The surface this nanobody covers on ribulose-phosphate 3-epimerase, from candidate-phyla bacteria, is a short loop and the helices around it. Several acidic side chains sit there among glutamines, prolines and tyrosines.

The target sequence: MGMQVIPAINTISFGEAERQIKQAAEFSNWIHIDVVDGVFAPNVTWGAPEELKLLVASGQPLVANFEIHLMVENPEQVLKSWLEAGLPNEALAKAGAKRIIVHLEAMQDPAYILETCKNYEAEAMLAINPETPTDNLMPYLHEFKYCQTLAVSPGLAGQQFQKPVLEKIKFLRQKFPDVKIEVDGGINLETAKLCKDAGADIIVSASYVFGSPDPKGAYEELVKATSD

The starting nanobody: EVQLVESGGGLVQPGGSLRLSCAASGFTFFLYGMSWVRQAPGKGLEWVATINHLGNKIDYVDSVKGRFTISRDNAKKSLYLQMNSLRAEDTAVYYCAKGYRGYGEFDYRGQGTLVTVSS

Computed backbone of the complex, before any changes:
């Protein structure tokens, strides 16, 4: 099982999000959507579940799995809206929200998140900010089988990778061999390789991919850099 | 089997205090937001207070703010409601509930404990 690379959408407007989502769907089966509410983190991104629902249900069905990264103060309040946004009108459609990422720092009711995601046949992933120690995450990893170590402060794309996150990855890999570890923030060719060597399963990249004049080429370079 | 067992109700004079307890079993307590709800005689259920799974985010119905304190002990799998400055309108059966107010239905309630505030 090789490392997975997921292109990430971190935009202010639906128009730019739609453009990037359609572009990413041409080269990746998974698309990561950053949702920032201006409360959990200082900026606001496009984050309208009803607009994603319309995009997924269009006459040219989008074939992609979405993971929704909720950098929001009350993730439980918006959880169903995002899960429903990923459900097409037809049972056989392959696009949809297949993973929801909530922050430990914002989560109020873990059981509600786990049960609701299970009811929508979606995976629940639990994220921590760079300053949040793995000790705070550990009690939940018997129930949450996916976790994310954010390598930058939540919110803006294009921030510098914080190297101390590599020790979190190594620790979690050793302590929880069956948990999937995602790394988000500051991913380029060098940091992708560092995350792979530390034991990450998934890396997420926004600015390296979409800041390139050739996003598909940039994505493919990340895949190559993390292949054996 | 999920069980919620309320206790600590009784007869108290206006201005008095009571402490309600809820013993939980049959589920992984620390993963759940928890709430207190009450039902006054002849009335529907009213949400009273909610507490998140860590005990650090709390909300109350306006009529009890400053008088009631919700708390939890995850090691003992227990939920509490300290009720001070009790009033006649607080007379109700009080129920412990799984769930954090605002985005889901309350999943389960126990038998309740009766609080009567009367001279």
């Amino acid at each position: 099982m090789g490392m997975q690379v997921i292109p990430a959408i971190n935009t202010i407007s639906f128009g730019e999000a739609e453009r990037q989502i359609k572009q990413a769907a041409e080269f990746s089966n998974w698309i990561h959507i950053d949702v920032v509410d201006g409360v959990f983190a200082p900026n606001v991104t496009w984050g309208a579940p009803e607009e994603l629902k319309l995009l997924v249900a269009s006459g040219q069905p989008l074939v992609a799995n979405f993971e929704i990264h909720l950098m929001v103060e009350n993730p439980e309040q918006v959880l169903k809206s995002w899960l429903e946004a990923g459900l097409p009108n037809e049972a056989l459609a392959k696009a949809g929200a297949k993973r929801i990422i909530v922050h430990l720092e914002a989560m109020q009711d873990p059981a509600y998140i786990l049960e609701t995601c299970k009811n929508y046949e979606a995976e629940a992933m639990l994220a921590i900010n760079p300053e949040t120690p793995t000790d705070n995450l550990m009690p939940y990893l018997h129930e949450f089988k996916y976790c994310q170590t954010l390598a930058v402060s939540p919110g803006l794309a294009g921030q510098q990778f914080q190297k101390p996150v590599l020790e979190k990855i190594k620790f979690l890999r050793q302590k929880f061999p069956d948990v999937k570890i995602e790394v988000d923030g500051g991913i380029n060719l060098e940091t992708a390789k560092l995350c792979k060597d530390a034991g990450a399963d998934i890396i997420v990249s926004a600015s390296y991919v979409f800041g390139s004049p050739d996003p598909k080429g940039a994505y493919e370079e990340l895949v190559k850099a993390t292949s054996d | 089997e999920v069980q919620l067992v309320e206790s600590g109700g009784g007869l108290v004079q206006p201005g008095g205090s009571l402490r309600l307890s809820c013993a939980a079993s049959g589920f992984t307590f620390f993963l759940y937001g928890m709430s207190w709800v009450r039902q006054a005689p002849g009335k529907g259920l009213e949400w009273v207070a909610t507490i998140n799974h860590l005990g650090n985010k709390i909300d109350y119905v306006d009529s009890v703010k400053g008088r009631f304190t919700i708390s939890r002990d995850n090691a003992k799998k227990s939920l509490y409601l300290q009720m001070n400055s009790l009033r006649a309108e607080d007379t109700a059966v009080y129920y412990c509930a799984k769930g954090y107010r605002g985005y889901g239905e309350f999943d389960y309630r126990g038998q309740g404990t009766l609080v009567t505030v009367s001279s």

All structures and binding effects here are computed predictions, and experiments could disagree. Residues are numbered sequentially along each chain, without an antibody numbering scheme. Each mutant is built on the running best, initially the starting nanobody, and its changes carry forward only if it outperforms that design.

The first mutant pairs K57R with G102R. In the binder's CDR2 loop, K57 forms a salt bridge with target E73 and rests against Q108, while G102 in CDR3 has no consistent contact. The pair underperforms in silico. No reliable bound arrangement emerges, so neither arginine can be singled out.

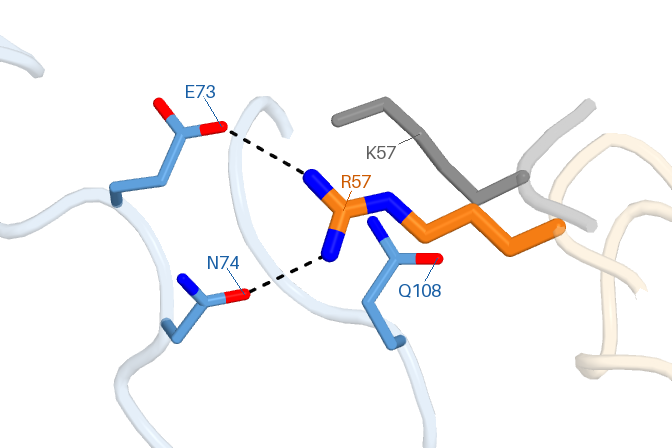
K57R beside target E73, N74 and Q108, with the old side chain in gray, the new in orange and the target in blue. Only one of the repeated predictions is pictured each time, with dashes for its possible hydrogen bonds; only those that persist from model to model count as bonds in the text.

Next comes H53L. This CDR2 histidine nestles among target M107, Q108, P110 and Y140, hydrogen bonding to Y140 and the Q108 backbone. Leucine underperforms by a wide margin in silico, and the binder's placement becomes uncertain. A branched aliphatic side chain may be a poor substitute for a flat ring here.

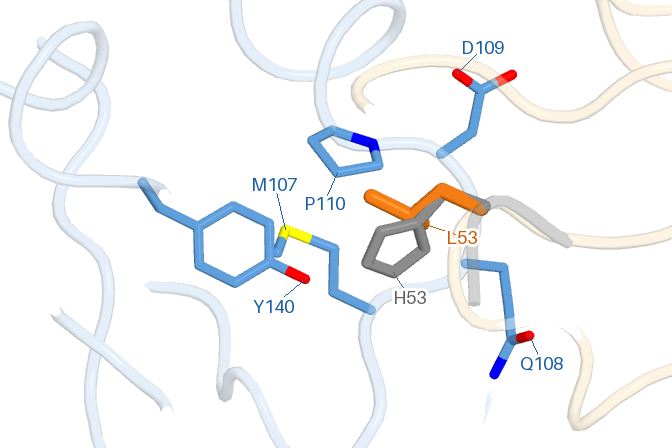
H53L laid onto the earlier design's pose, near target Q108, P110 and Y140.

Y32H and N52E arrive together. Y32 in CDR1 touches target A111 and hydrogen bonds to E115, while binder N52 lies against target Q108 and hydrogen bonds to it. In silico, the mutant is about level with the running best. Both new residues keep their close contacts but lose their hydrogen bonds. A new bond from binder Y100 to target Q108 may compensate.

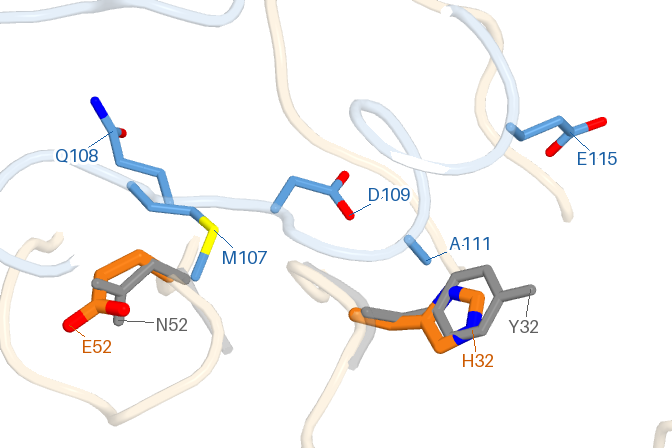
Y32H and N52E with target Q108, A111 and E115.

Y32L changes only the tyrosine that meets target A111 and E115. It underperforms heavily in silico. There is no dependable pose to explain why, although the previous mutant suggests that losing the E115 hydrogen bond is not the whole story.

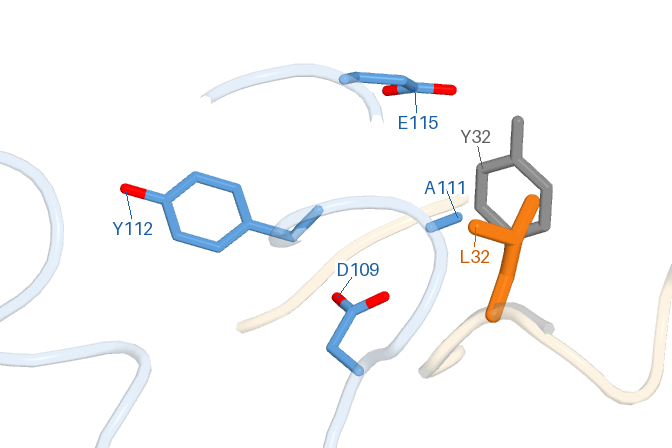
Y32L laid onto the earlier design's pose, near target A111 and E115.

One position earlier, L31V alters a leucine that contacts target P110, Y140 and E143 and shares a backbone hydrogen bond with A111. In silico it underperforms sharply, leaving no trustworthy placement. Valine is shorter and may fail to span those target residues.

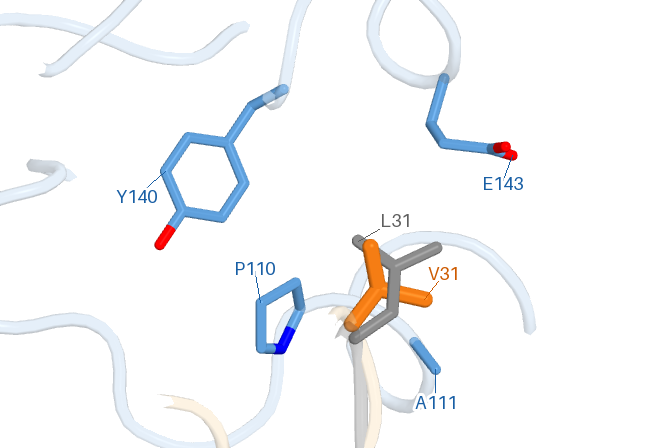
L31V among target P110, A111, Y140 and E143.

In CDR3, Y100M replaces a ring lying against target Q108 and D109. This mutant strongly outperforms the start in silico and becomes the running best. Methionine keeps the Q108 contact, and binder Y103 gains a hydrogen bond to target D109. A slimmer, flexible side chain plausibly lets CDR3 settle more comfortably against the target loop.

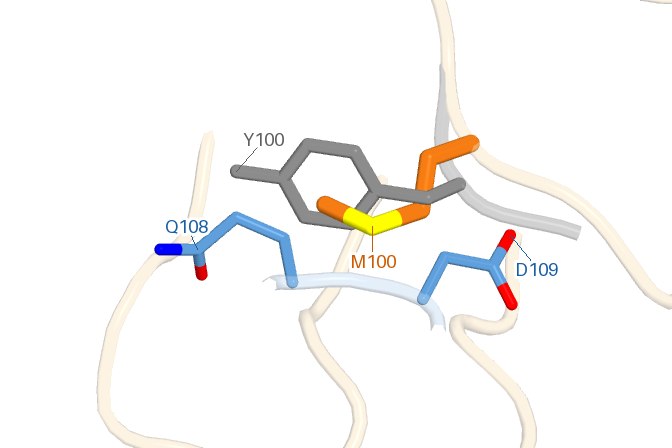
Y100M beside target Q108 and D109.

H53F revisits the histidine, which now touches target Q108, P110 and Y140 with its hydrogen bonds intact. The result in silico is roughly a tie. Phenylalanine loses the side-chain hydrogen bonds but keeps the backbone link to Q108, covers the same residues and reaches target M107. Set beside H53L, this suggests that ring shape matters more than polarity.

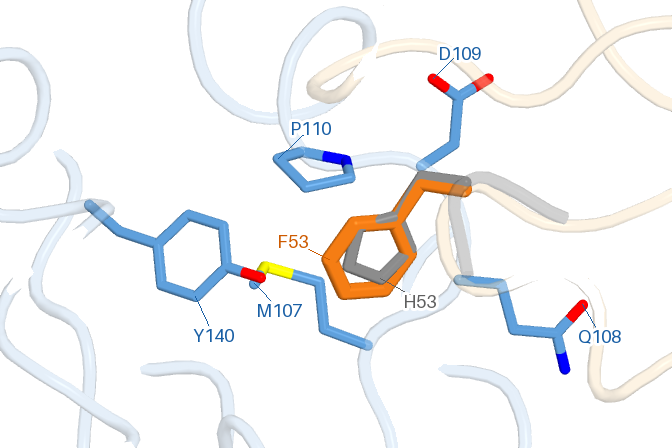
H53F with target M107, Q108, P110 and Y140.

Another mutant combines G102N and Y103I. The glycine only grazes target Q77, whereas the tyrosine contacts target E76, Q77, D109 and Y112 and hydrogen bonds to D109. Performance in silico is essentially unchanged. Asparagine still just brushes Q77, and isoleucine retains E76 and Y112, so the tyrosine's other contacts appear dispensable.

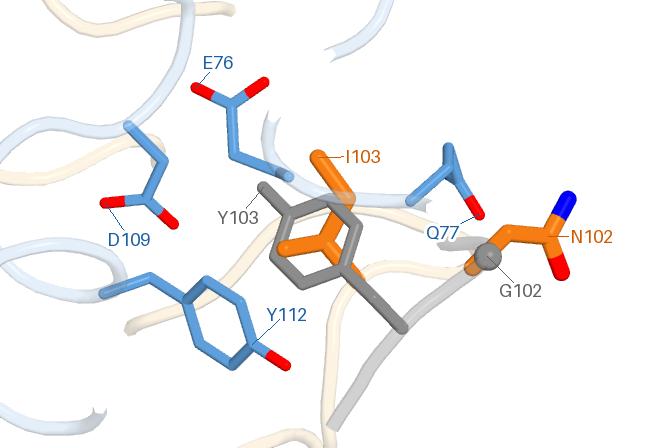
G102N and Y103I near target E76, Q77, D109 and Y112.

G102R now appears alone, replacing the glycine that skims target Q77. It underperforms badly in silico. Arginine makes only glancing contact with target N74 and Q108. Elsewhere, binder G33 and H53 lose their backbone hydrogen bonds to target D109 and Q108, and binder N52 no longer rests against Q108. The long side chain seems to dislodge the binder from the central loop.

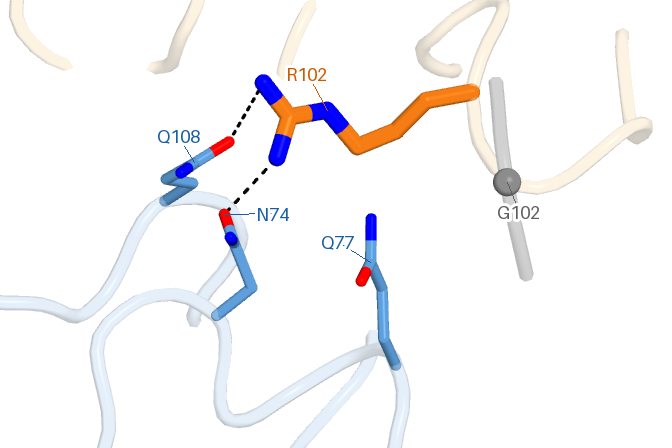
G102R with target N74, Q77 and Q108.

I58T comes paired with Y103L. Binder I58 has no lasting contact with the target, while Y103 spreads across target E76, Q77, D109 and Y112. The pair outperforms the running best in silico, and both changes join Y100M. Leucine holds on to E76 and Y112, binder H53 regains target M107, and binder M100 reaches target D109. Threonine makes no steady contact, which points toward the leucine, but neither change is tested alone.

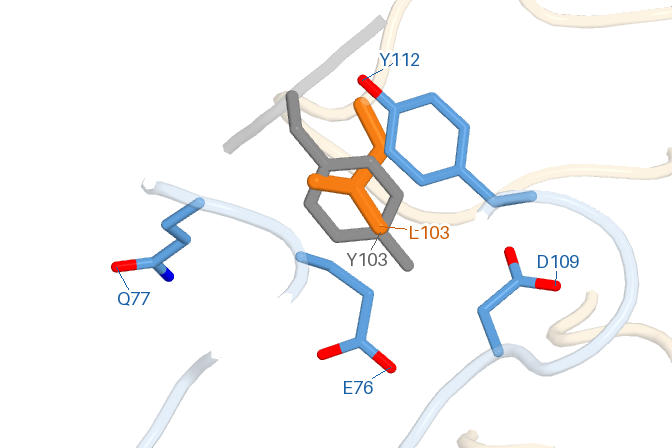
Y103L beside target E76, Q77, D109 and Y112.

L31I and H53F alter residues that share target P110 and Y140, with the leucine also meeting A111 and E143 and the histidine M107 and Q108. This mutant about matches the running best in silico. Isoleucine preserves the leucine's contacts and adds packing against A111, while phenylalanine again fills the histidine's place. Isoleucine branches as valine does, so the earlier trouble with L31V more likely reflects length.

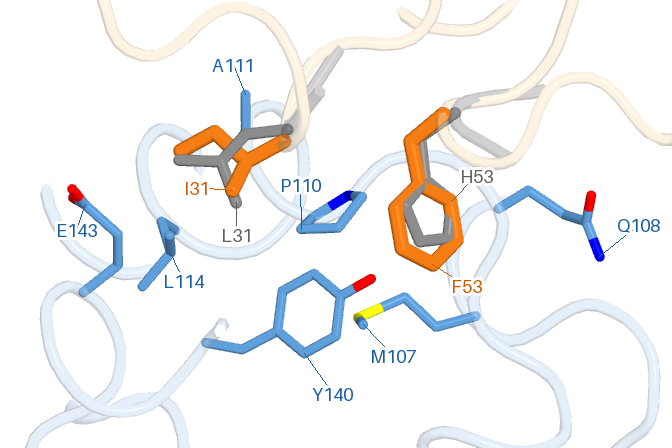
L31I and H53F among target Q108, P110, A111, Y140 and E143.

F30I swaps out a CDR1 ring resting on target P139 and Y140. In silico, it underperforms by a large margin. Isoleucine scarcely reaches target P110 and P139, and a hydrogen bond from binder H53 shifts from the backbone of target Q108 to that of M107. The broad aromatic face probably supplies packing that isoleucine cannot.

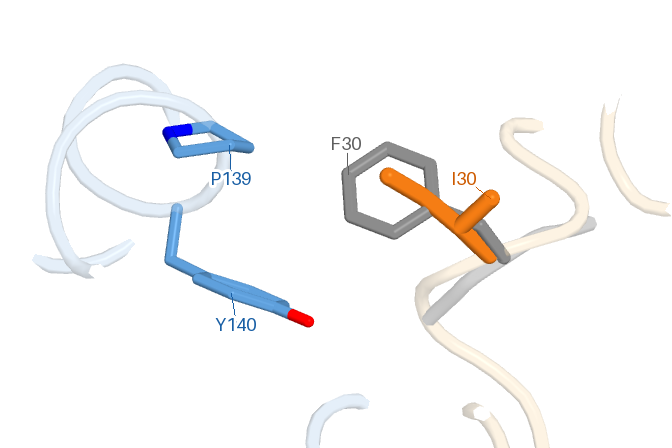
F30I next to target P139 and Y140.

Y32A trims the tyrosine that touches target A111 and hydrogen bonds to E115. It outperforms the running best in silico and is carried forward. Alanine itself only brushes target D109 and A111. However, binder K98 now forms a salt bridge with target E115, binder L31 closes against A111, and the backbone of binder M100 hydrogen bonds to D109. Clearing space may permit these contacts in a way the larger histidine and leucine do not, though those changes are made on a different running best.

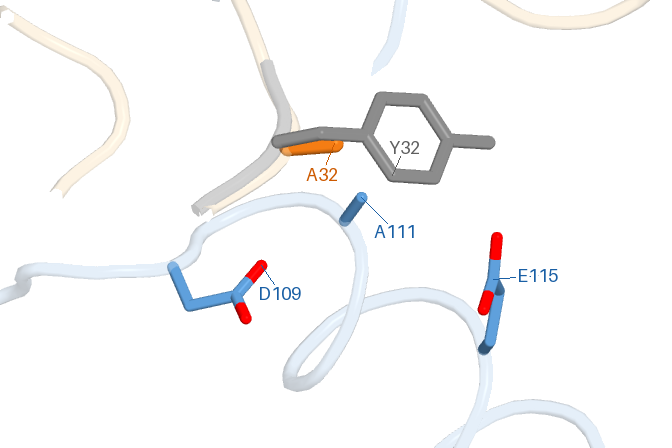
Y32A near target D109, A111 and E115.

L54V and M100K follow. Binder L54 lightly touches target Y140, while M100 lies along target Q108 and D109, its backbone bonded to D109. Together they underperform severely in silico. Valine remains peripheral. Lysine hydrogen bonds to Q108 but gives up D109, as does binder L103, and binder N52 loses its bond to Q108. The lysine is the likelier cause, despite a charge that would seem to suit an acidic surface.

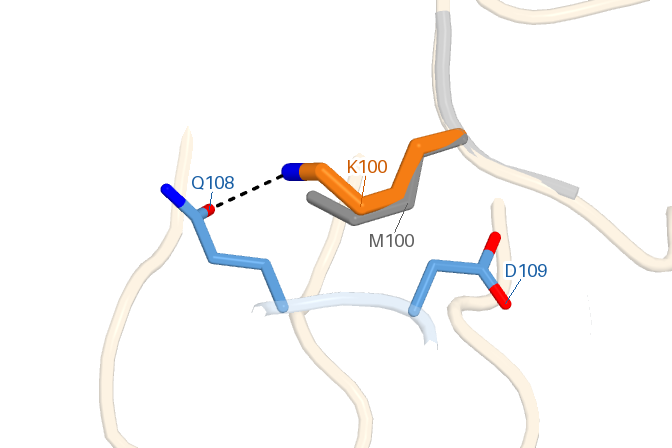
M100K beside target Q108 and D109.

H53Q with M100H changes both the ring among target M107, Q108, P110 and Y140 and the methionine on Q108 and D109. The combination greatly underperforms in silico. Glutamine keeps the Y140 hydrogen bond but loses M107 and the side-chain bond to the Q108 backbone. Histidine at 100 repeats the lysine's pattern, including the losses at binder N52 and L103. A polar residue there may compete with N52 for Q108, although either change could contribute.

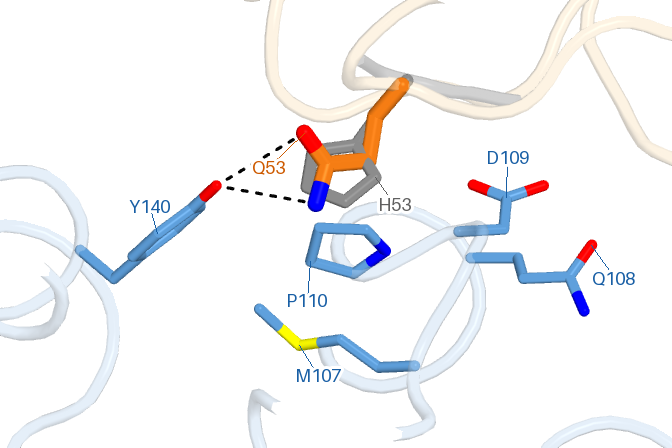
H53Q with target M107, Q108, P110 and Y140.

G33T adds a side chain to a CDR1 glycine whose backbone hydrogen bonds to target D109. The mutant underperforms steeply in silico. Threonine keeps that bond, presses against D109 and bonds to the backbone of target Q108, while binder L103 gains target Q77. Yet binder N52 loses its hold on Q108, and binder F30 leaves target Y140. The added bulk apparently displaces more useful contacts.

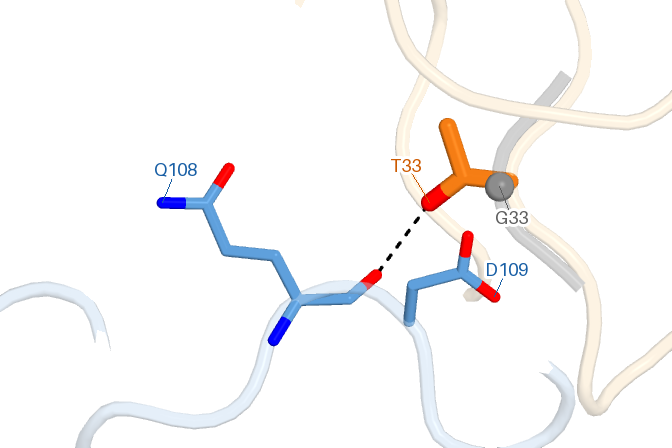
G33T next to target Q108 and D109.

K57H replaces the lysine that forms a salt bridge with target E73 and leans on Q108. It makes little difference in silico, so the running best stands. Histidine keeps only the Q108 contact, suggesting that the salt bridge contributes little.

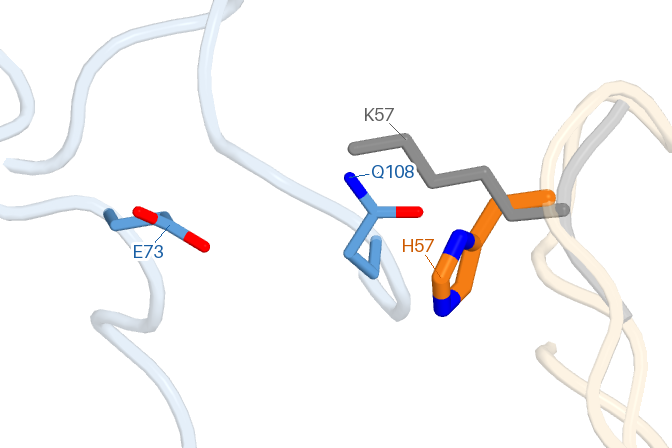
K57H with target E73 and Q108.

The best design overall carries Y32A, I58T, Y100M and Y103L. It far outperforms the starting nanobody in silico, and its interface is predicted with confidence.

Its sequence: EVQLVESGGGLVQPGGSLRLSCAASGFTFFLAGMSWVRQAPGKGLEWVATINHLGNKTDYVDSVKGRFTISRDNAKKSLYLQMNSLRAEDTAVYYCAKGMRGLGEFDYRGQGTLVTVSS

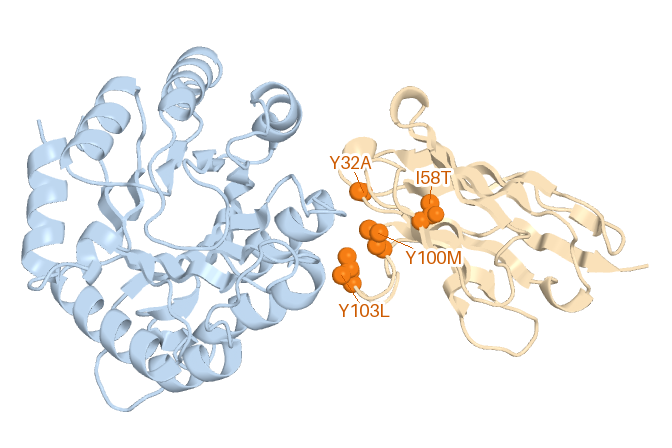
The whole final complex, with the target in pale blue, the binder in pale orange and side chains that differ from the start as orange spheres.

Against this target, the predictions favor a close fit around Q108 and D109, flanked by hydrophobic packing. On the binder, G33, N52, H53 and M100 hold that loop, partly through backbone hydrogen bonds. Position 33 does better as glycine than threonine, 53 suits a flat ring such as histidine or phenylalanine, and 100 prefers flexible methionine. Near target Y140, the binder benefits from an aromatic residue at 30 and leucine or isoleucine at 31. Leucine at binder 103 is enough to cover target E76 and Y112, and alanine at binder 32 appears to let K98 reach target E115.

The predictions argue against leucine at binder 32 or 53, shorter side chains at 30 or 31, arginine at 102, and probably lysine or histidine at 100. They reward preserving the fit around the target loop, and a new hydrogen bond or a complementary charge offers little when that fit is disturbed.